The target was an HxlR-type helix-turn-helix domain-containing protein from Enterococcaceae. Its site joined two neighbouring patches: L33 to G38, where a helix ran into a loop, and a helical stretch from D80 to R94. Both mixed acidic side chains with nonpolar ones.

Target sequence: METKKINYTLCPKFEKAFSILGKKWNGLIIDVLLEEHGQRFVELSKTIPMLSDRVLAERLKELEEEQIVKKEEHLYVLTDKGVALQESFASVKRWSEEWCDAKEA

Starting antibody Fv: VH: EVKLVESGGGLVQPGGSLKLSCATSGFDFGIYYMYWVRQNSEKRLEWVAFIAAGGKSKFYADIVKGRFTISRDNAKNTLYLQMSRLKSEDTAMYYCTRLTIQPVSPGLATSVLGDWGQGTLVTVSA VL: DIQMTQTTSSLSASLGDRVTISCRASQDISNTLNWYQQKPDGTVKLLIFYASNLQSGVPSRFSGSGSGTDYSLTISNLEQEDIATYFCQQSDDFRFTFGGGTKLEIL

Modelled complex:
């Protein structure tokens, strides 16, 4: 059995997407905002209890720079670009329900 | 096929109450923001309320705040509008609509009211 | 809230004509402008999104243009089925607002 060289071309757009979505906490922050439009900083902090306020602030700033999140008055909301993730996240959630274990409280 | 079917409209006296329903099928209801949009006798369209996917974030036009409550039951794929203290100005055709996102170009998307029901008529008169 | 104005409330035209319907926003909405068609039976459908993008299934005789605060919908080669009321709507935020509508009649 001989080893074949894998013919793989990395998609630059997909690499960019995962540089954002693959960062710890970003997926959960986006998911909270997909579920509930408009969250104050303190509400996000309470919803993701293992996420420190310092890291949350940094992630929100990065998501704003990527035009996925915006701040309206005192509320963080998804942009249209951010809301466009709704079906992708739904697919990931369906996958997680079938294949992932999670502890009950 | 996406379907939105409103019901619960009718004739009611000023000060009365009605509850509208919108039965949905053909899409994953629980992930979409939903709207009630109404059209008055002068044919003007105005958004009444919208509700986020999780059902807790609710937003209202100023003219209905405190009188109307939007809600959803994601297990039943149904959107609701509870209307109270109705006024003659609330007479309208009420449409159930779904917010959808349309791709425009790479990296750019926009929101639309992509699906509309046929409407249910609410008439408020003495 | 952002106000949307369609100064022309009704238009009459002949089959085959080209008509333009105008819409003005009270502030720059950065092309977040949609057009809807409401048929006489009350059925509403999306025609144009993001100022100039044609919704799937909509005839190419419909086109949209504009930027900033001033937008227009153009219908070329009018057909009988184009008898409808046309509404512009801004989606710059989720508090959507609509123009007053322009009713098109064909002589």
């Amino acid at each position: 059995m001989e080893t074949k060289k894998i013919n793989y071309t990395l998609c630059p757009k997909f690499e960019k997407a995962f540089s954002i979505l693959g960062k710890k906490w970003n997926g959960l922050i986006i998911d909270v905002l997909l579920e509930e439009h408009g969250q104050r900083f303190v509400e996000l902090s309470k919803t993701i209890p293992m996420l420190s306020d310092r890291v949350l602030a940094e992630r929100l700033k990065e998501l704003e720079e990527e035009q996925i999140v915006k701040k309206e008055e005192h509320l963080y909301v998804l942009t249209d670009k951010g809301v466009a993730l709704q079906e992708s996240f739904a697919s990931v959630k369906r996958w997680s329900e079938e294949w992932c274990d999670a502890k009950e409280a | 096929e996406v379907k939105l079917v409103e019901s619960g409209g009718g004739l009611v006296q000023p000060g009365g109450s009605l509850k509208l329903s919108c039965a949905t099928s053909g899409f994953d209801f629980g992930i979409y923001y939903m709207y009630w949009v109404r059209q008055n006798s002068e044919k003007r369209l105005e958004w009444v309320a919208f509700i986020a996917a999780g059902g807790k974030s609710k937003f209202y036009a100023d003219i209905v705040k405190g009188r109307f409550t939007i809600s959803r039951d994601n297990a039943k794929n149904t959107l609701y509008l509870q209307m109270s203290r109705l006024k003659s100005e609330d007479t309208a055709m009420y449409y159930c609509t779904r917010l959808t996102i349309q791709p425009v170009s790479p990296g750019l998307a926009t929101s639309v009211l992509g699906d509309w029901g046929q409407g249910t008529l609410v008439t408020v008169s003495a | 809230d952002i106000q949307m104005t369609q100064t022309t409330s009704s238009l009459s035209a002949s089959l085959g004509d080209r008509v333009t319907i105008s819409c003005r926003a009270s502030q720059d909405i950065s092309n977040t402008l949609n057009w809807y068609q409401q048929k006489p039976d009350g059925t509403v459908k999306l025609l144009i999104f993001y100022a100039s993008n044609l919704q799937s299934g909509v005839p190419s005789r419909f086109s949209g243009s504009g930027s900033g605060t001033d937008y227009s919908l153009t219908i070329s080669n009018l057909e009988q089925e184009d008898i409808a009321t046309y509404f512009c709507q801004q989606s710059d935020d989720f508090r959507f607002t609509f123009g007053g509508g322009t009713k098109l009649e064909i002589l």

All structures and binding effects here were predicted rather than measured, and may be mistaken. Antibody residues carry a VH or VL label and are numbered sequentially along each chain; residues without one belong to the target. Each candidate was made from, and compared with, the best design so far, called the baseline.

## Candidate 1

VH I31A+Y32L+F59E was expected to reduce affinity sharply. In CDR-H1, VH I31 had packed against target E87 and A90, while VH Y32 lay against Q86 and hydrogen-bonded to E87. In CDR-H2, VH F59 had rested on H37. The candidate had no reliable binding pose. Smaller side chains and an added acid beside an acidic site were all plausible causes, but could not be separated.

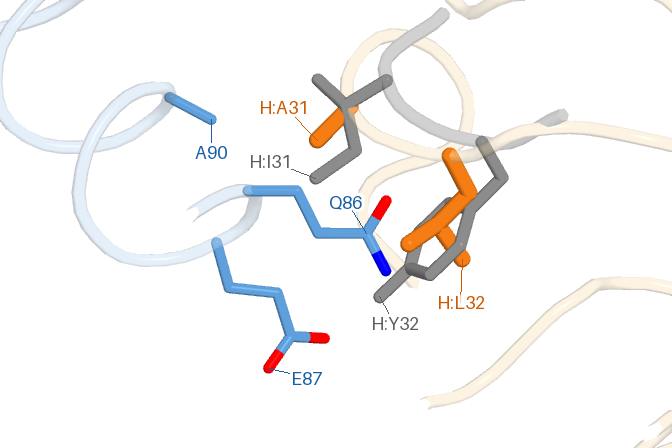
VH I31A+Y32L near target Q86, E87 and A90, with old side chains in gray, new ones in orange and target residues in blue. These views use one predicted model apiece and draw its polar contacts as dashes; some don't hold up in repeat predictions, and the text doesn't count them.

## Candidate 2

With VH Y32F+A109L, a large loss of affinity was expected. Phenylalanine lacked the hydroxyl that had bonded to target E87, and leucine added bulk in CDR-H3, where VH A109 had only grazed D80 and A84. No dependable complex emerged to show which mattered.

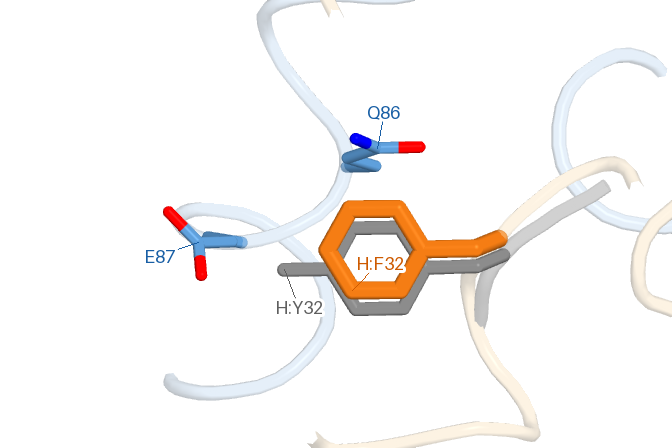
VH Y32F beside target Q86 and E87.

## Candidate 3

VH S57T+A109D with VL F94L was also expected to reduce affinity greatly. VH S57 had hydrogen-bonded to target E36 and the H37 backbone, and VL F94 had packed against H37 and V83. The new pose was uncertain. Branching at VH 57, an acid near target D80 or loss of the VL ring could each have hurt.

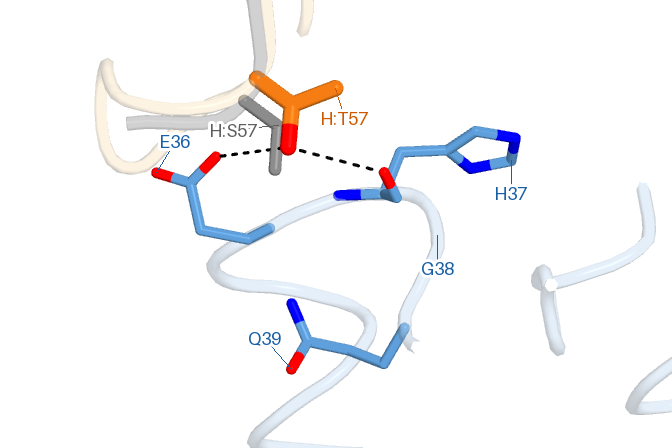
VH S57T beside the target loop from E36 to Q39.

## Candidate 4

VH G54Y alone brought a steep drop in expected affinity. This CDR-H2 glycine had formed a backbone-to-backbone hydrogen bond with target E35, and with tyrosine the antibody could not be placed reliably. Glycine allows close approaches and unusual backbone angles, either of which the loop may have needed.

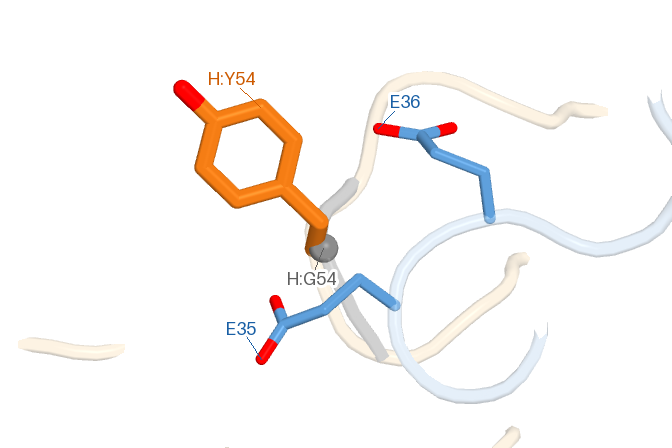
VH G54Y near target E35 and E36.

## Candidate 5

VH I31N was expected to reduce affinity severely. Isoleucine had packed against target E87 and A90 while its backbone bonded to Q86. Asparagine, similar in size but polar, left no trustworthy pose, suggesting that isoleucine's nonpolar surface or branched shape mattered.

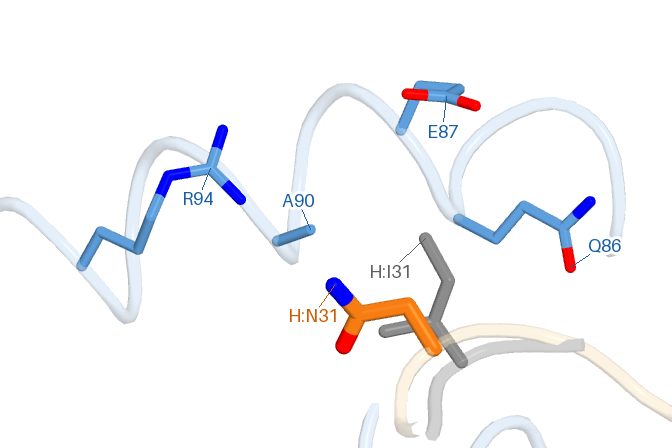
VH I31N among target Q86, E87, A90 and R94.

## Candidate 6

VL F94Y was expected to enhance affinity and became the baseline. The CDR-L3 ring still packed against target H37 and, although it lost V83, gained a hydrogen bond to D80. A hydroxyl is a good donor for a carboxylate, so tyrosine probably helped by tying the two target patches together with a polar bond.

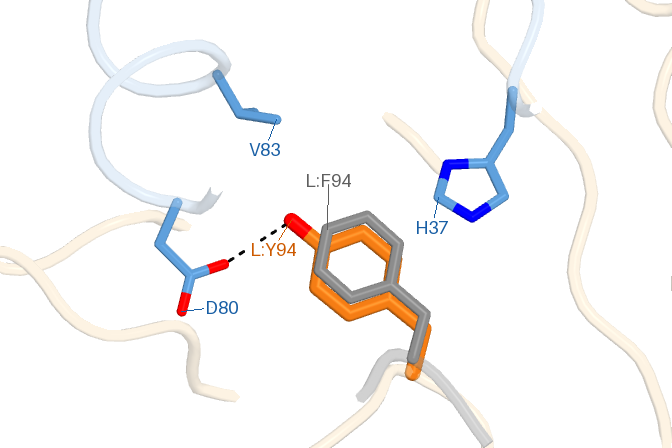
VL F94Y with target H37, D80 and V83.

## Candidate 7

Shortening VH I101 with I101V was expected to reduce affinity. Both side chains packed against target D80, V83 and A84 from CDR-H3, so the contacts did not explain the loss. Valine, one carbon smaller, may have filled the space less snugly.

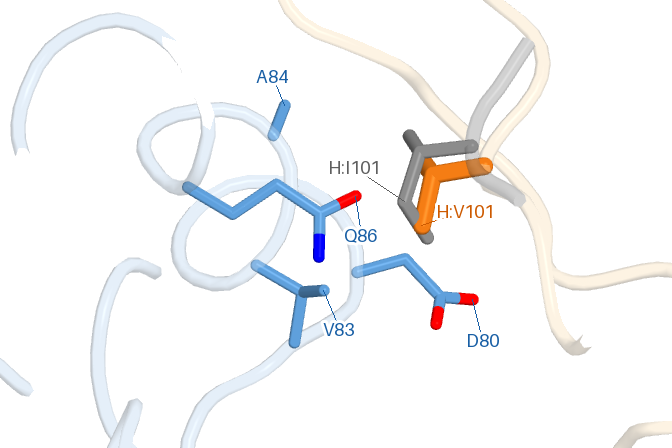
VH I101V against target D80, V83 and A84.

## Candidate 8

For VH I31M, expected affinity fell a long way. The baseline isoleucine had lain against target Q86, E87 and A90, whereas methionine gave no settled pose. Since methionine is also nonpolar, this result and VH I31N together pointed to a need for isoleucine's compact, branched shape.

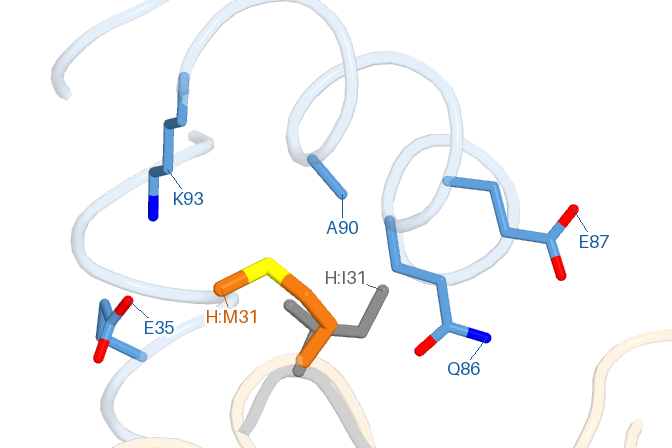
VH I31M near target Q86, E87 and A90.

## Candidate 9

VH S57N+F59H with VL Y94W was expected to reduce affinity. VH N57 bonded to the backbone of target H37 and G38, but lost serine's side-chain bond to E36. VH H59 no longer held H37, and VL W94 gave up both H37 and D80, merely brushing E72. VH Y33 gained contacts with L34 and V83, which apparently did not compensate. No single change could be blamed.

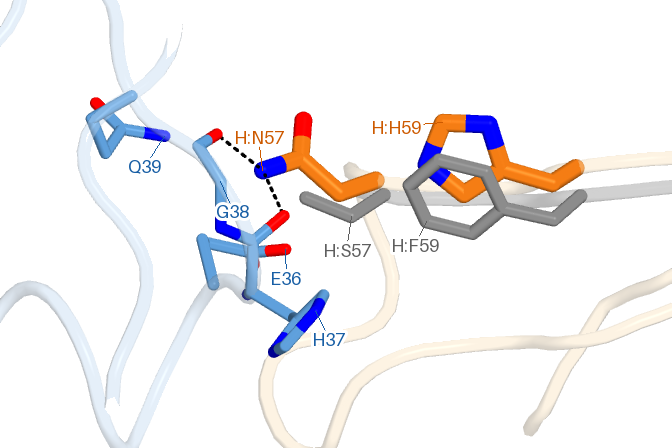
VH S57N+F59H beside target E36, H37 and G38.

## Candidate 10

On its own, VH Y32F was expected to leave affinity about the same, and the baseline stayed. The ring still packed against target Q86 and E87 without the hydrogen bond to E87, so that bond seemed dispensable. This cast suspicion on VH A109L in candidate 2, although the baseline had since changed.

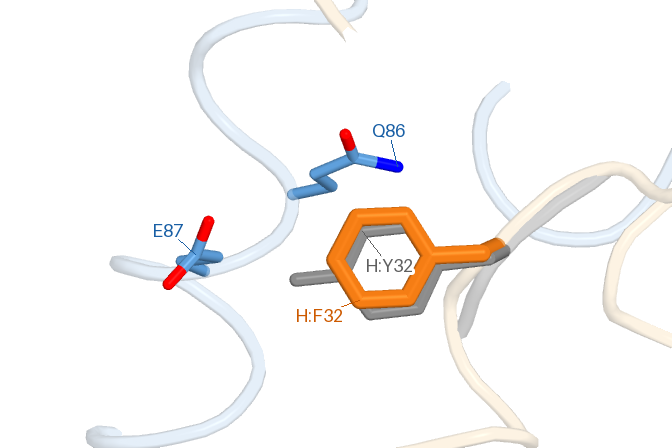
VH Y32F against target Q86 and E87.

## Candidate 11

A large reduction in affinity was expected from VH Y33E+S57N. VH Y33 had bonded to the target L33 backbone and both bonded to and packed against H37. The candidate had no credible pose. VH S57N had been compatible with a pose in candidate 9, making the swap of a ring for an acid the likelier cause, though it was not isolated.

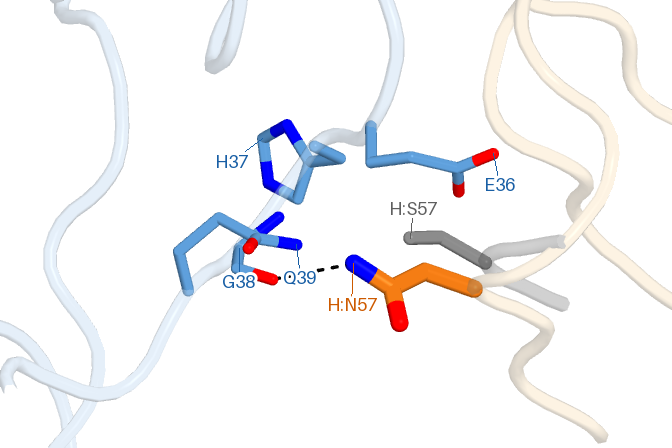
VH S57N near target E36, H37 and G38.

## Candidate 12

VH A109N+S111R was expected to reduce affinity drastically. In CDR-H3, VH A109 had sat at the edge of target D80 and K81, and the VH S111 backbone had bonded to D80. Arginine might seem a natural partner for that acid, but the pose became unreliable. Perhaps the loop had no room for one or both larger side chains.

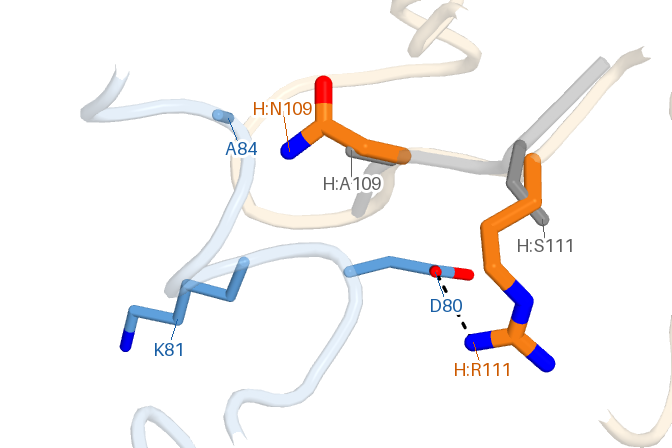
VH A109N+S111R near target D80, K81 and A84.

## Candidate 13

VH D28E+A53S with VL T32K was expected to enhance affinity, and all three changes were carried forward. VH E28 kept the CDR-H1 salt bridge to target R94 on a longer side chain. In CDR-H2, VH S53 turned a glancing contact into a hydrogen bond to the L34 backbone, which VH Y33 now also bonded to. VL 32 made no lasting contact before or after. The new bonds offered a plausible explanation, but the credit belonged to the set.

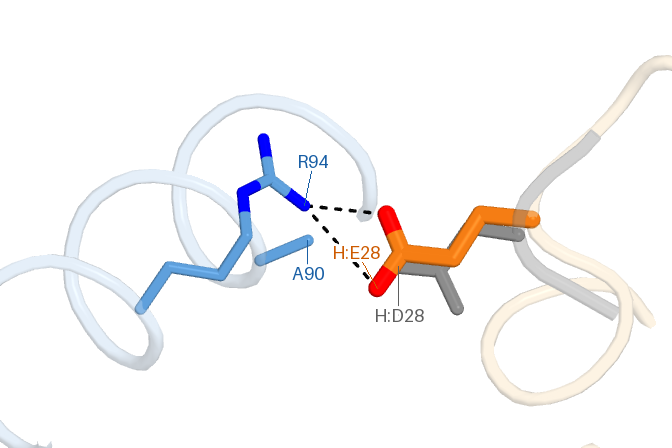
VH D28E with target A90 and R94.

## Candidate 14

Repeated on the new baseline, VH I101V was again expected to reduce affinity. Valine kept its packing against target V83 and A84 but this time lost D80, supporting the idea that isoleucine's extra carbon helped cover this helix surface.

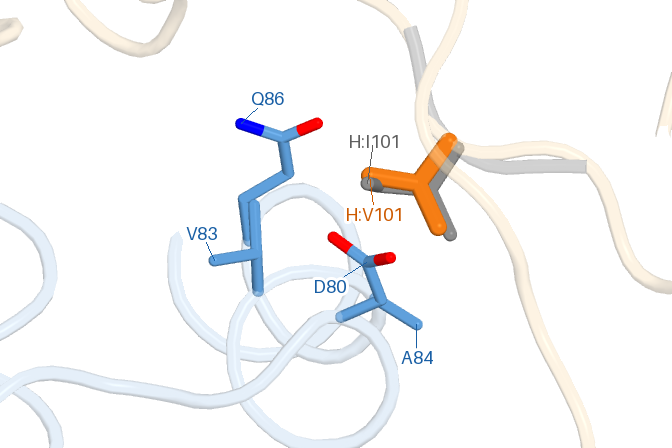
VH I101V beside target D80, V83 and A84.

## Candidate 15

VH Y33W lowered the expected affinity. Tryptophan packed against target H37 and V83, but tyrosine's hydrogen bonds to the L33 and L34 backbone disappeared, and VH A52 lost touch with H37. A larger ring apparently could not replace a well-placed hydroxyl.

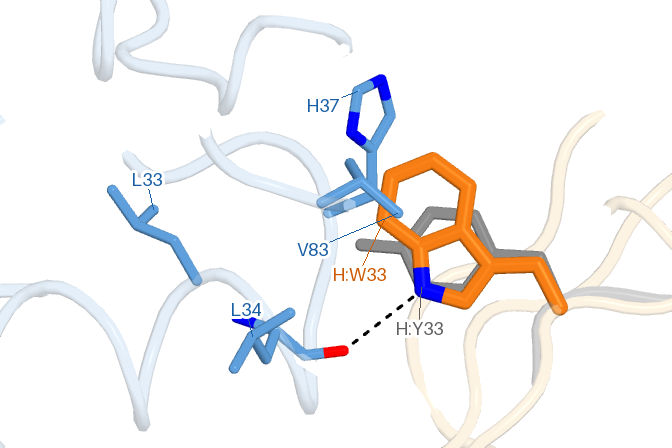
VH Y33W among target L33, L34, H37 and V83.

## Candidate 16

Combining VH E28L with VL Y94F was expected to reduce affinity substantially. Leucine could not form the salt bridge and only skimmed target A90 and R94. Phenylalanine lost the D80 bond and made only faint contact with H37. Candidate 6 suggested that the VL reversal contributed, while the separate cost of losing the salt bridge remained unknown.

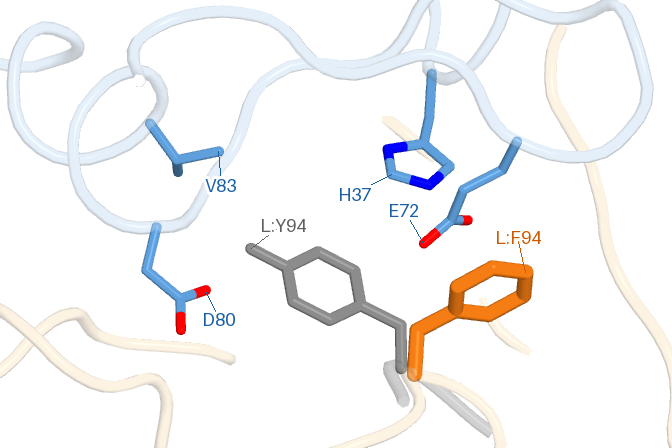
VL Y94F near target H37, D80 and V83.

## Candidate 17

VH L99H with VL D93T was expected to enhance affinity and became the baseline. Neither original residue had held the target; VH H99 in CDR-H3 now just reached V83, while VL T93 in CDR-L3 still made no regular contact. VH Y33 shifted its packing from H37 to L34 and V83, and VH A52 also left H37. The benefit may have been indirect, through this repacking or the removal of an acid from a loop facing an acidic site.

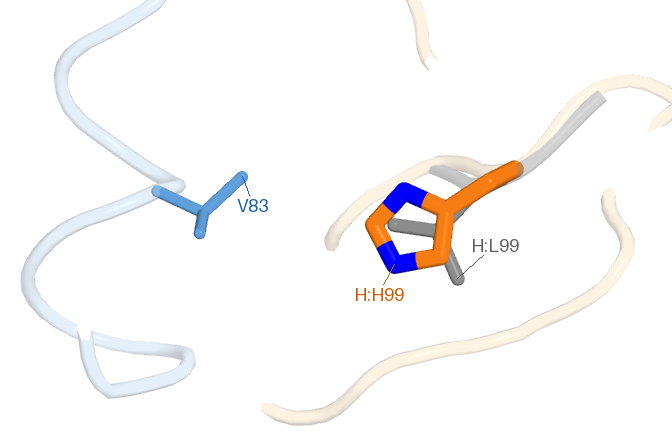
VH L99H near target V83.

## What the target wants

Candidate 17 was the best design overall, with a confidently modelled interface and far higher expected affinity than the start. It carried VH D28E+A53S+L99H and VL T32K+D93T+F94Y.

Final design: VH: EVKLVESGGGLVQPGGSLKLSCATSGFEFGIYYMYWVRQNSEKRLEWVAFIASGGKSKFYADIVKGRFTISRDNAKNTLYLQMSRLKSEDTAMYYCTRHTIQPVSPGLATSVLGDWGQGTLVTVSA VL: DIQMTQTTSSLSASLGDRVTISCRASQDISNKLNWYQQKPDGTVKLLIFYASNLQSGVPSRFSGSGSGTDYSLTISNLEQEDIATYFCQQSDTYRFTFGGGTKLEIL

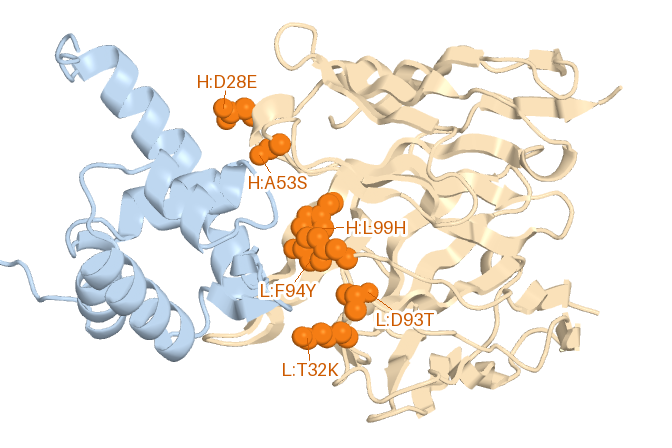
The final complex, with the target in pale blue, the antibody in pale orange and side chains that differ from the start as orange spheres.

Along the target helix, the predictions favored isoleucine at VH 31, against E87 and A90, and at VH 101, against D80, V83 and A84. At VH 32, either tyrosine or phenylalanine served. The best design also kept an acid at VH 28 facing R94.

Elsewhere they favored hydroxyl groups with partners in reach: tyrosine at VL 94, spanning target H37 and D80, and tyrosine at VH 33, bonding to the L34 backbone. Glycine was preferred to tyrosine at VH 54. Serines at VH 53, 57 and 111 bonded to L34, the E36 and H37 loop, and D80 respectively, though none was tested alone.

The predictions argued against reshaping or shortening the two isoleucines, putting a large ring at VH 54, and removing the hydroxyl at VH 33 or VL 94. Combinations that enlarged VH 109 or added acids near the site also fared poorly, although there the responsible change was uncertain.